Researcher: The target is a phage ABA sandwich domain-containing protein from Sinorhizobium terangae: MSIDVLINELKGLKEGDRGVDRKIARQLGWKRHVENRGTNQNGQPIEKVKWIGAEDGKLPLFTDSLDAAFGLVRIVTGFRLGGVSWGNGEFRAVIGEGLYCTGATPAIALCIAAMTAKRGEDQDEE

The starting binder is this nanobody, numbered sequentially rather than by an antibody scheme: EVQLVESGGGVVQPGGSLRLSCVASRITSKIFIMAWYRQTPGNQRDWLATIYYSGYAQYADSVKGRFTVSRDNAKNTVYLQMNSLRPEDTALYYCRDFDNDYWGQGTLVTVSS

Structure prediction before any mutation:
């Protein structure tokens, strides 16, 4: 999935979305792995999802948690100068000299800013 | 196709320091995630550290505080500064392009008195 499609999807969110969180993780190069951990008392398999790349193996709540969204900004930008602001029911984020990015929540705005910054970095290598 | 070449390995006494380098060539796009691993004979490669293009770094508990990873994006080079080396750090050290699963050939570090 292209990063432009992901950024547009983020701009359309009204609240956090785990499907979008997975797409963000894939943009970071993280890989989803399923481990079989035996069976429960009902004979059903116990499966554990581990995200290879994530520090604790767990998919962060990028679009729903402000802490996770700041973590994403740190990963992508090294936590350069930036900010998030709000007013009139809107949230905006900026990183460095980039454009202001509007999202439905502060976490979503930060995710948009982080992915926009990553897109700019990818294009500069051409 | 990306080529990774590690260097800087050698023989050092316990408590000593070494700086490893990993130079990437034949690059068609930036390498977003680079990682360092090490391997002893008969064992799997152990993850040591990861560094993102941004400079953000993560470390295995076994090397936190002793090893530092850094990168110079203009030179397509990643470094591993190893301090306070111990005999158990003796291994073949690899860098890895995590996204595309490319590996270098490895550089040998021997820590012995």
């Amino acid at each position: 999935m292209s990063i432009d499609v992901l950024i547009n999807e983020l701009k359309g969110l009204k609240e956090g979305d785990r499907g979008v969180d997975r797409k963000i993780a894939r943009q970071l190069g993280w890989k989803r792995h399923v481990e079989n951990r035996g069976t429960n008392q009902n004979g059903q398999p116990i499966e554990k999802v581990k995200w290879i790349g994530a520090e604790d193996g767990k998919l962060p709540l990028f679009t729903d948690s402000l802490d996770a969204a700041f973590g994403l900004v740190r990963i992508v930008t090294g936590f350069r100068l930036g900010g998030v602001s709000w007013g009139n029911g809107e949230f905006r984020a900026v990183i460095g000299e980039g454009l202001y990015c509007t999202g439905a929540t502060p976490a979503i705005a930060l995710c948009i800013a982080a992915m926009t910054a990553k897109r700019g970095e990818d294009q500069d290598e051409e | 196709e990306v080529q990774l070449v590690e260097s800087g390995g050698g023989v050092v006494q316990p408590g000593g320091s070494l700086r490893l380098s990993c130079v990437a060539s034949r690059i068609t796009s930036k390498i977003f995630i680079m990682a360092w691993y090490r391997q002893t004979p008969g064992n799997q490669r152990d993850w040591l550290a990861t560094i993102y293009y941004s400079g953000y770094a993560q470390y295995a508990d076994s090397v936190k505080g002793r090893f530092t990873v850094s990168r110079d994006n203009a030179k397509n080079t990643v470094y591993l500064q190893m301090n306070s080396l111990r005999p158990e750090d003796t291994a073949l050290y690899y860098c890895r392009d995590f996204d595309n699963d490319y590996w270098g050939q490895g550089t040998l570090v021997t820590v012995s008195s």

What is the site like?

Modeller: On the target, it takes in helical residues Leu28, Arg74 to Thr77, Lys118, Glu121 and Glu125, strand residues Lys31 and Ile52, and loop residues Gly29, Trp30 and Gly53 to Glu55. Every structure and outcome here is a prediction, with no measured affinity behind it. Each variant is compared with the parent, the best design so far.

Researcher: Does Y52I, in CDR2, disrupt association with the target?

Modeller: Yes, predicted association is disrupted. Neither the starting nanobody nor this variant can be placed reliably on the target, so contacts cannot say why. Tyr52 stays.

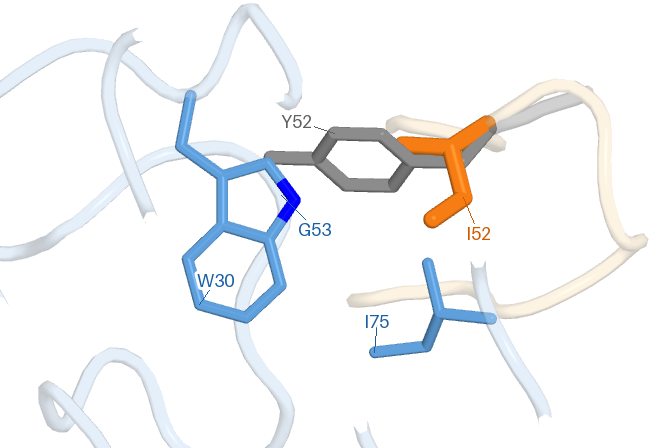
Y52I near target Trp30, Gly53 and Ile75, with the old binder laid onto the new pose; close-ups show the old side chain gray, the new orange and target residues blue. Throughout, dashed lines are the polar contacts of just the one model drawn; the discussion ignores those that don't recur across predictions.

Researcher: How's binding affected by F32W, in CDR1?

Modeller: Positively, in the prediction, and a credible pose emerges. Trp32 rests against target Val76 and Lys118 and hydrogen-bonds to the backbone of Leu28. Tryptophan's broader ring and NH donor, which phenylalanine lacks, probably help anchor it. This becomes the parent.

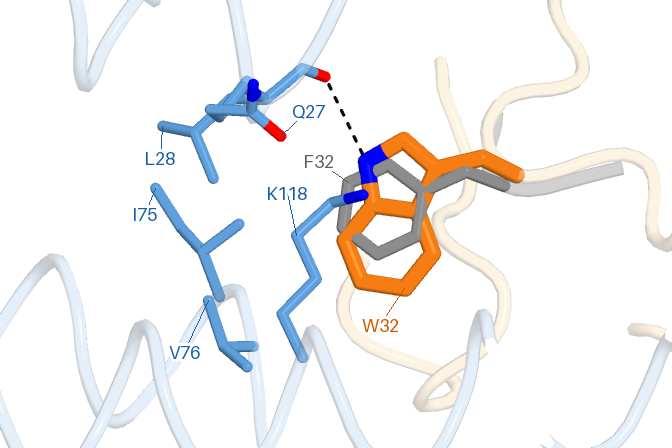
F32W with target Leu28, Val76 and Lys118.

Researcher: Judge the D99V variant, in CDR3: does binding drop?

Modeller: No, predicted binding climbs sharply, and the swap is carried forward. Both aspartate and valine only graze target Gly29 and Lys31, so contacts don't explain the gain. Shedding a poorly paired charge may help.

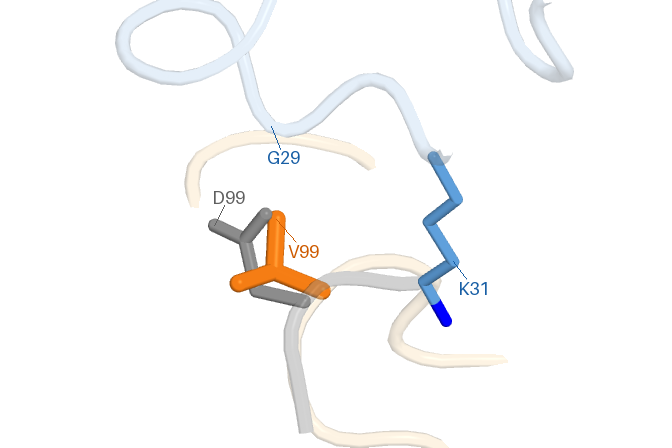
D99V with target Gly29 and Lys31.

Researcher: Q58F, in CDR2: keep or toss?

Modeller: Toss; modelled binding worsens. Gln58 skims target Gly53 and Glu55, whereas phenylalanine presses against Ala54 and Glu55, and binder Trp32, Tyr56 and Phe98 gain contacts too. Extra contact evidently isn't enough; a polar side chain may suit the acidic neighbour better.

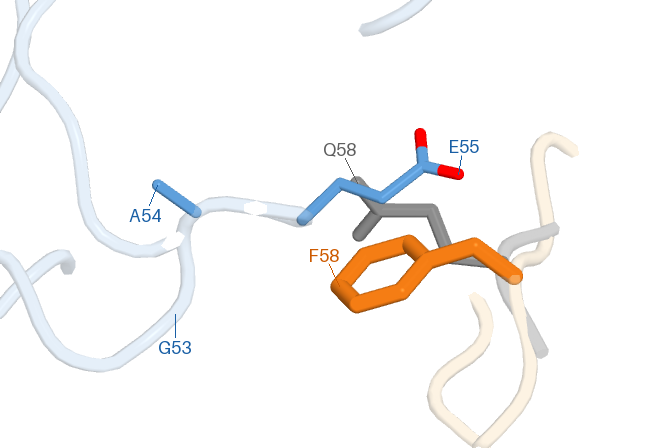
Q58F with target Gly53, Ala54 and Glu55.

Researcher: Is binding impaired by Y53L, also in CDR2?

Modeller: Not at all; it's predicted to be enhanced, giving a new parent. Either residue only brushes target Glu121. Binder Lys30 loses its salt bridge and hydrogen bond to Glu121 and its contact with Glu125, while Trp32 settles against target Leu28. That nonpolar fit may outweigh the lost polar links.

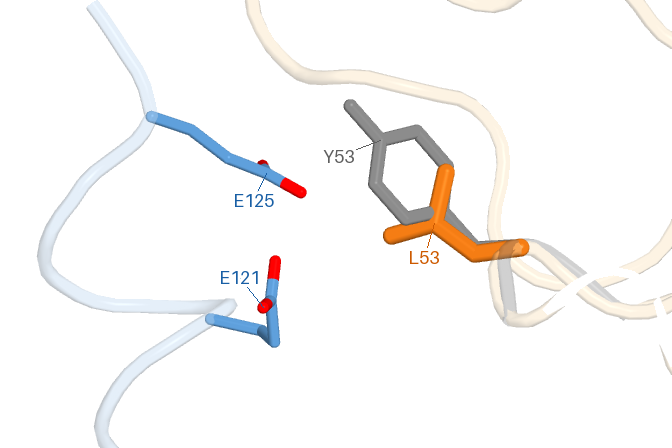
Y53L with target Glu121 and Glu125.

Researcher: Is this binder improved by F98L, in CDR3?

Modeller: It appears not; computed binding worsens greatly. Phe98 lies against target Lys31 and Ile52, with its backbone hydrogen-bonded to Lys31. Leucine retains only the Ile52 contact, and the hydrogen bond shifts to binder Val99. A flat ring probably covers the lysine better. Phe98 stays.

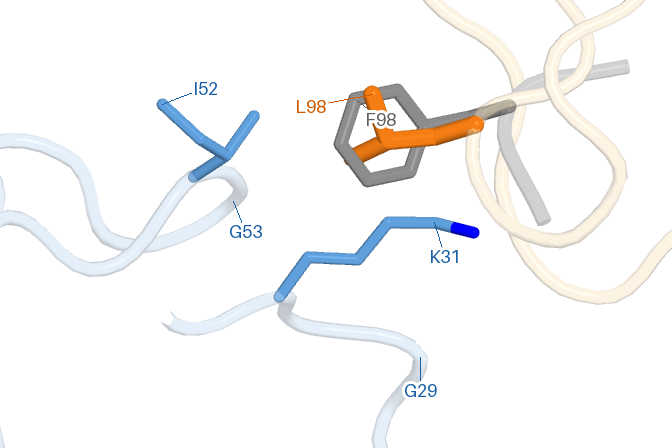
F98L with target Lys31 and Ile52.

Researcher: Does Y56P, in CDR2, disrupt association?

Modeller: Yes, severely, according to the prediction. Tyr56 leans on target Arg74 and Ile75, and with proline there is no dependable pose. Proline removes the ring and may also distort the loop, so the parent stands.

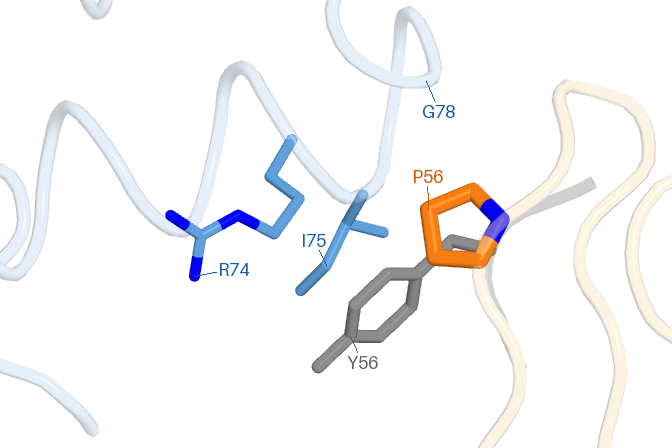
Y56P near target Arg74 and Ile75, with the variant laid onto the earlier design's pose.

Researcher: How's binding affected by F98Y?

Modeller: Negatively, as modelled, so it is set aside. Tyrosine makes only glancing contact with target Gly29, Lys31 and Ile52, losing phenylalanine's close fit and backbone hydrogen bond. The hydroxyl may be hard to accommodate.

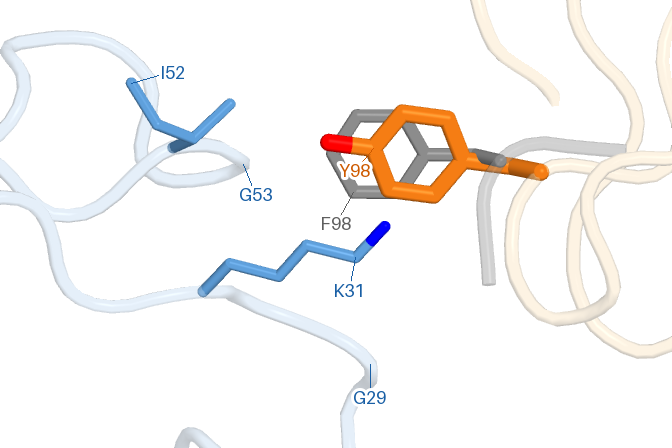
F98Y with target Gly29, Lys31 and Ile52.

Researcher: Judge the Y52R variant: does binding drop?

Modeller: Yes, predicted binding drops steeply. In this parent, binder Tyr52 hydrogen-bonds to target Trp30 and sits against Ile75. With arginine the pose becomes uncertain, perhaps because a flexible, charged chain suits those hydrophobic neighbours poorly. The swap is rejected.

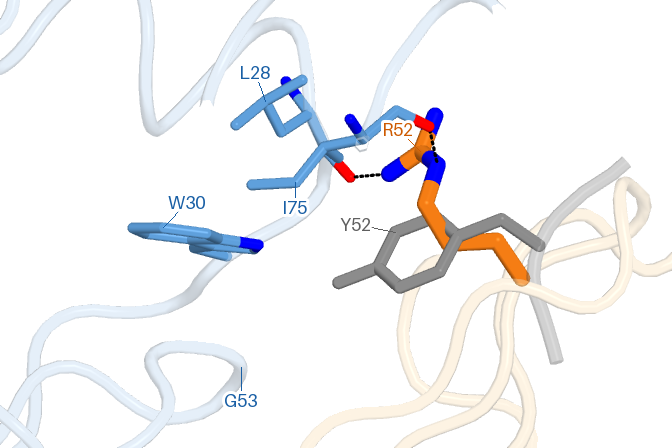
Y52R with target Trp30 and Ile75.

Researcher: F98I: keep or toss?

Modeller: Toss; binding is expected to worsen. Isoleucine preserves the backbone hydrogen bond to target Lys31, and binder Val99 adds another, but the ring's packing against target Lys31 and Ile52 is gone. Backbone bonds apparently cannot replace it.

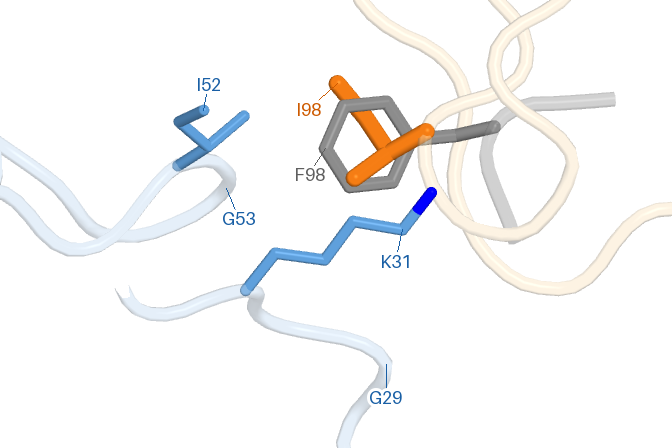
F98I with target Lys31 and Ile52.

Researcher: Is binding impaired by S54Y, in CDR2?

Modeller: Yes, impaired in the prediction, so serine remains. Binder Ser54 touches target Thr77 and hydrogen-bonds to the backbone of Ile75. Tyrosine still meets Thr77 and reaches out to bond with Glu121, but gives up the Ile75 bond. That short link is probably worth more.

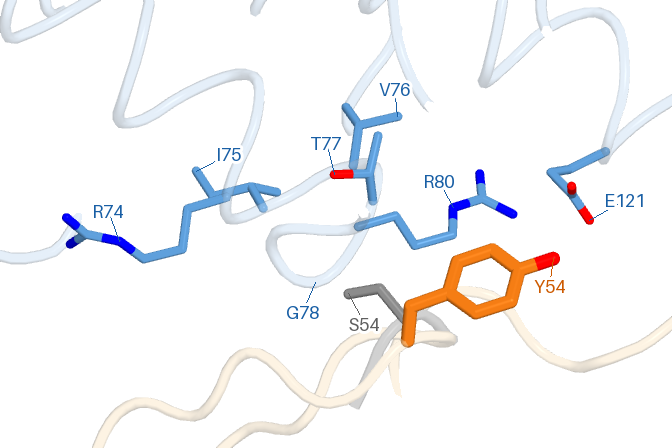
S54Y with target Ile75, Thr77 and Glu121.

Researcher: Is this binder improved by Y56L?

Modeller: It appears not; modelled binding is much worse, and we keep Tyr56. As with proline, no trustworthy pose remains. Leucine is easy on a backbone, so the likelier shared cause is losing the aromatic face against target Arg74 and Ile75.

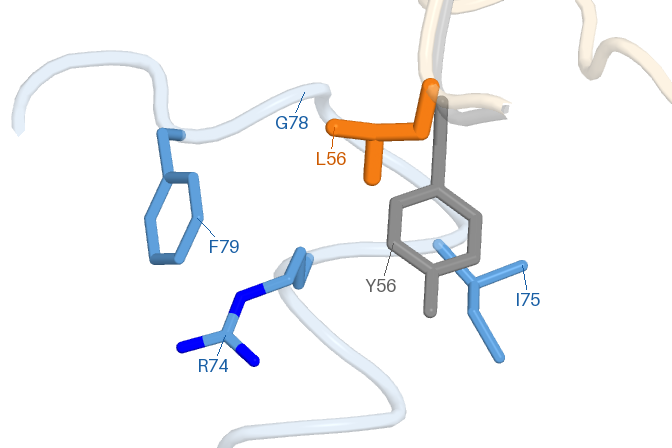
Y56L near target Arg74 and Ile75, with the variant laid onto the earlier design's pose.

Researcher: Does I33A, in CDR1, disrupt association?

Modeller: No, predicted association is promoted, and this becomes the parent. Position 33 hardly meets target Leu28 either way. Elsewhere, binder framework Trp47 gains contact with target Ile52 and Gly53, and binder Gln58 with target Glu55. Meanwhile binder Trp32 loses its hydrogen bond and Phe98 leaves target Ile52. The smaller side chain may let the whole face reseat.

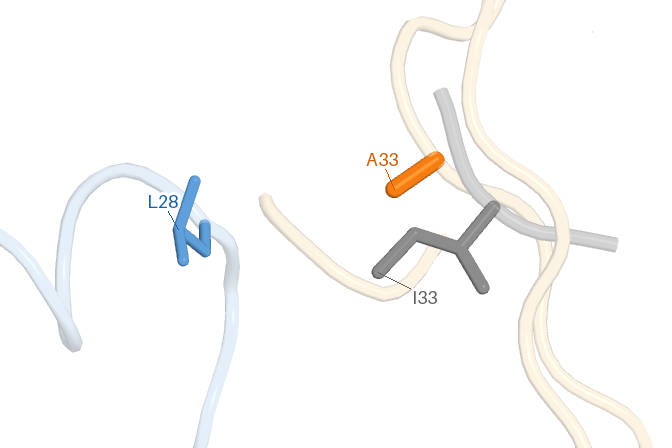
I33A with target Leu28.

Researcher: How's binding affected by F98Y on this parent?

Modeller: Very negatively, by the prediction. Phe98 now covers target Gly29, Trp30, Lys31 and Gly53, with its backbone bonded to Lys31. Tyrosine hydrogen-bonds to the backbone of target Ile52 and Gly53 but loses Lys31, while binder Trp47 loses its contacts and Gln58 leaves target Ile75. Fitting the hydroxyl seems to displace more than it gains, so Phe98 remains.

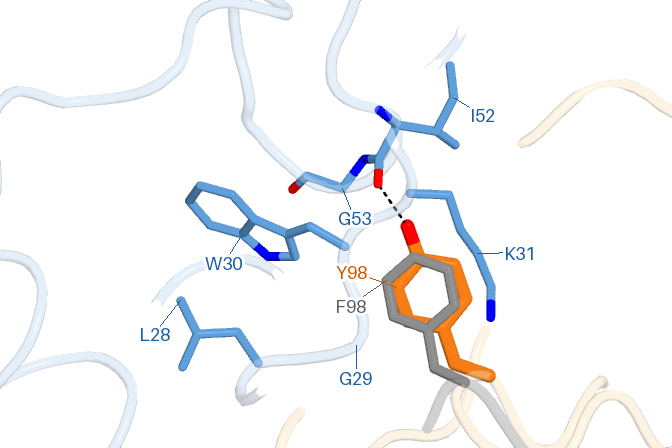
F98Y with target Gly29, Trp30, Lys31, Ile52 and Gly53.

Researcher: Judge the Y52H variant: does binding drop?

Modeller: Yes, computed binding drops heavily, and the pose is no longer reliable. Histidine is aromatic and can hydrogen-bond, but is probably too short and polar to span target Trp30 and Ile75. Tyrosine stays; like isoleucine and arginine, histidine lacks its combination of a large ring and a hydroxyl.

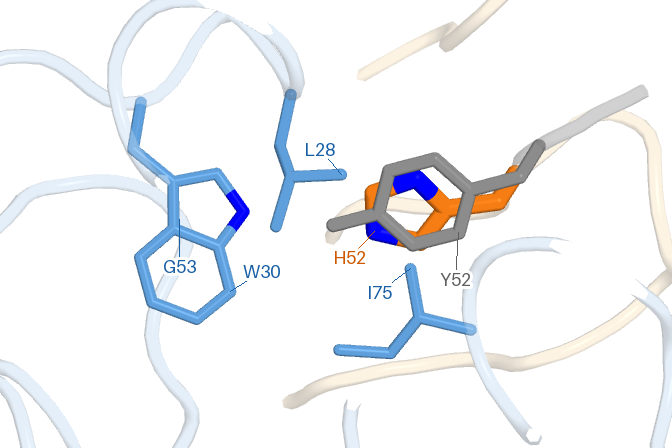
Y52H with target Trp30 and Ile75.

Researcher: F98L on this parent: keep or toss?

Modeller: Toss; predicted binding worsens greatly. Leucine holds the backbone bond to target Lys31 and touches Gly29, but no longer covers Trp30, Lys31 or Gly53. A new salt bridge from binder Lys30 to target Asp124 doesn't compensate.

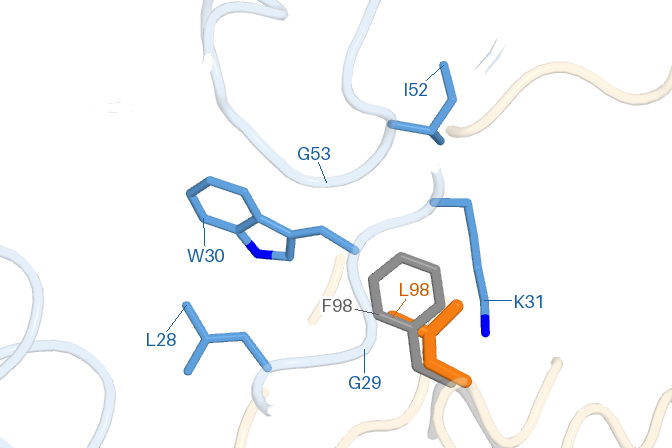
F98L with target Gly29, Trp30, Lys31 and Gly53.

Researcher: Is binding impaired by F98M?

Modeller: Yes, it's predicted to be impaired, and the parent is unchanged. Like leucine, methionine keeps just the Gly29 contact and the Lys31 backbone bond on the target. Binder Trp32, Tyr37 and Trp47 pick up interactions, which may soften the loss, but a flexible chain seems a poor substitute for the ring.

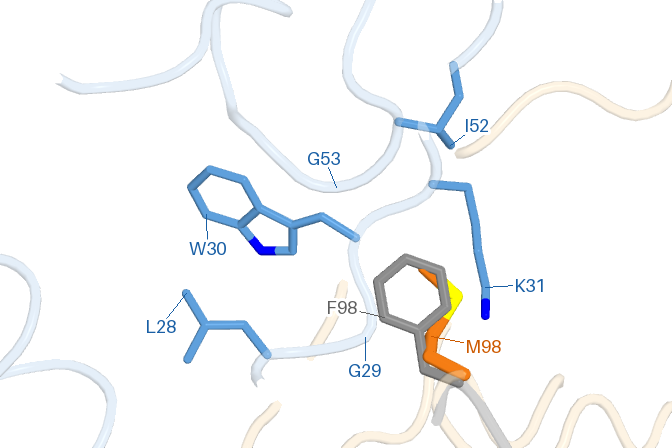
F98M with target Gly29, Trp30, Lys31 and Gly53.

Researcher: Is this binder improved by D101E, in CDR3?

Modeller: It appears not; modelled binding worsens. Glutamate keeps aspartate's salt bridge to target Lys31 and also lies against that lysine, but binder Phe98 loses both its packing and its hydrogen bond there. The longer acid probably competes with Phe98, so Asp101 stays.

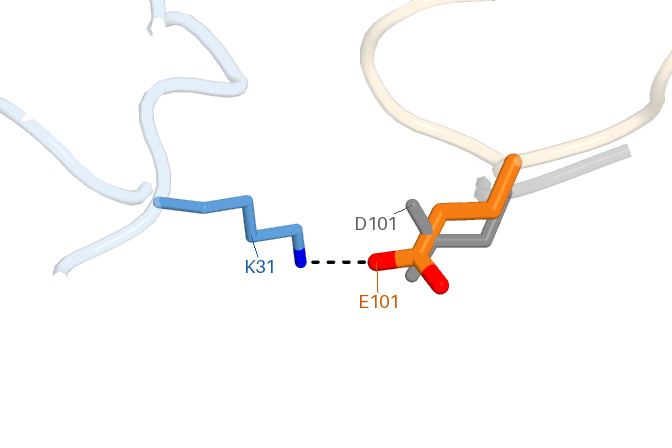
D101E with target Lys31.

Researcher: Which design comes out best overall?

Modeller: The one carrying F32W, I33A, Y53L and D99V, with a confident modelled interface and far better predicted binding than the start: EVQLVESGGGVVQPGGSLRLSCVASRITSKIWAMAWYRQTPGNQRDWLATIYLSGYAQYADSVKGRFTVSRDNAKNTVYLQMNSLRPEDTALYYCRDFVNDYWGQGTLVTVSS

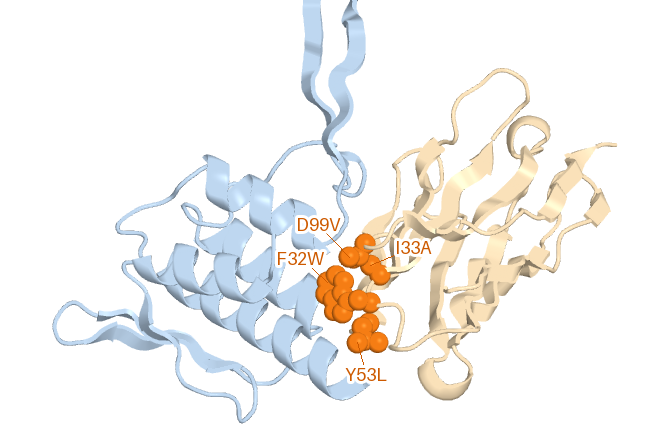
The whole final complex, target pale blue and binder pale orange, with side chains that differ from the start as orange spheres.

Researcher: So what does this target want from a binder?

Modeller: The predictions favor an interface carried by aromatics: binder Trp32 against target Leu28, Val76 and Lys118; Tyr52 between target Trp30 and Ile75; Tyr56 against target Arg74 and Ile75; and Phe98 over target Gly29 to Lys31 and Gly53. Framework Trp47 adds contact with target Ile52 and Gly53.

Around these, they favor modest polar side chains: binder Ser54 bonding to the target's Ile75 backbone, Gln58 beside target Glu55, and Asp101 pairing with target Lys31. At binder positions with little direct contact, they prefer alanine at 33, leucine at 53 and valine at 99 to the original residues.

They argue against replacing the tyrosines at binder positions 52 and 56, putting an aliphatic chain or a hydroxyl at 98, adding rings at 54 or 58, and lengthening the acid at 101. A new hydrogen bond or salt bridge is not expected to pay for dislodging a well-seated ring.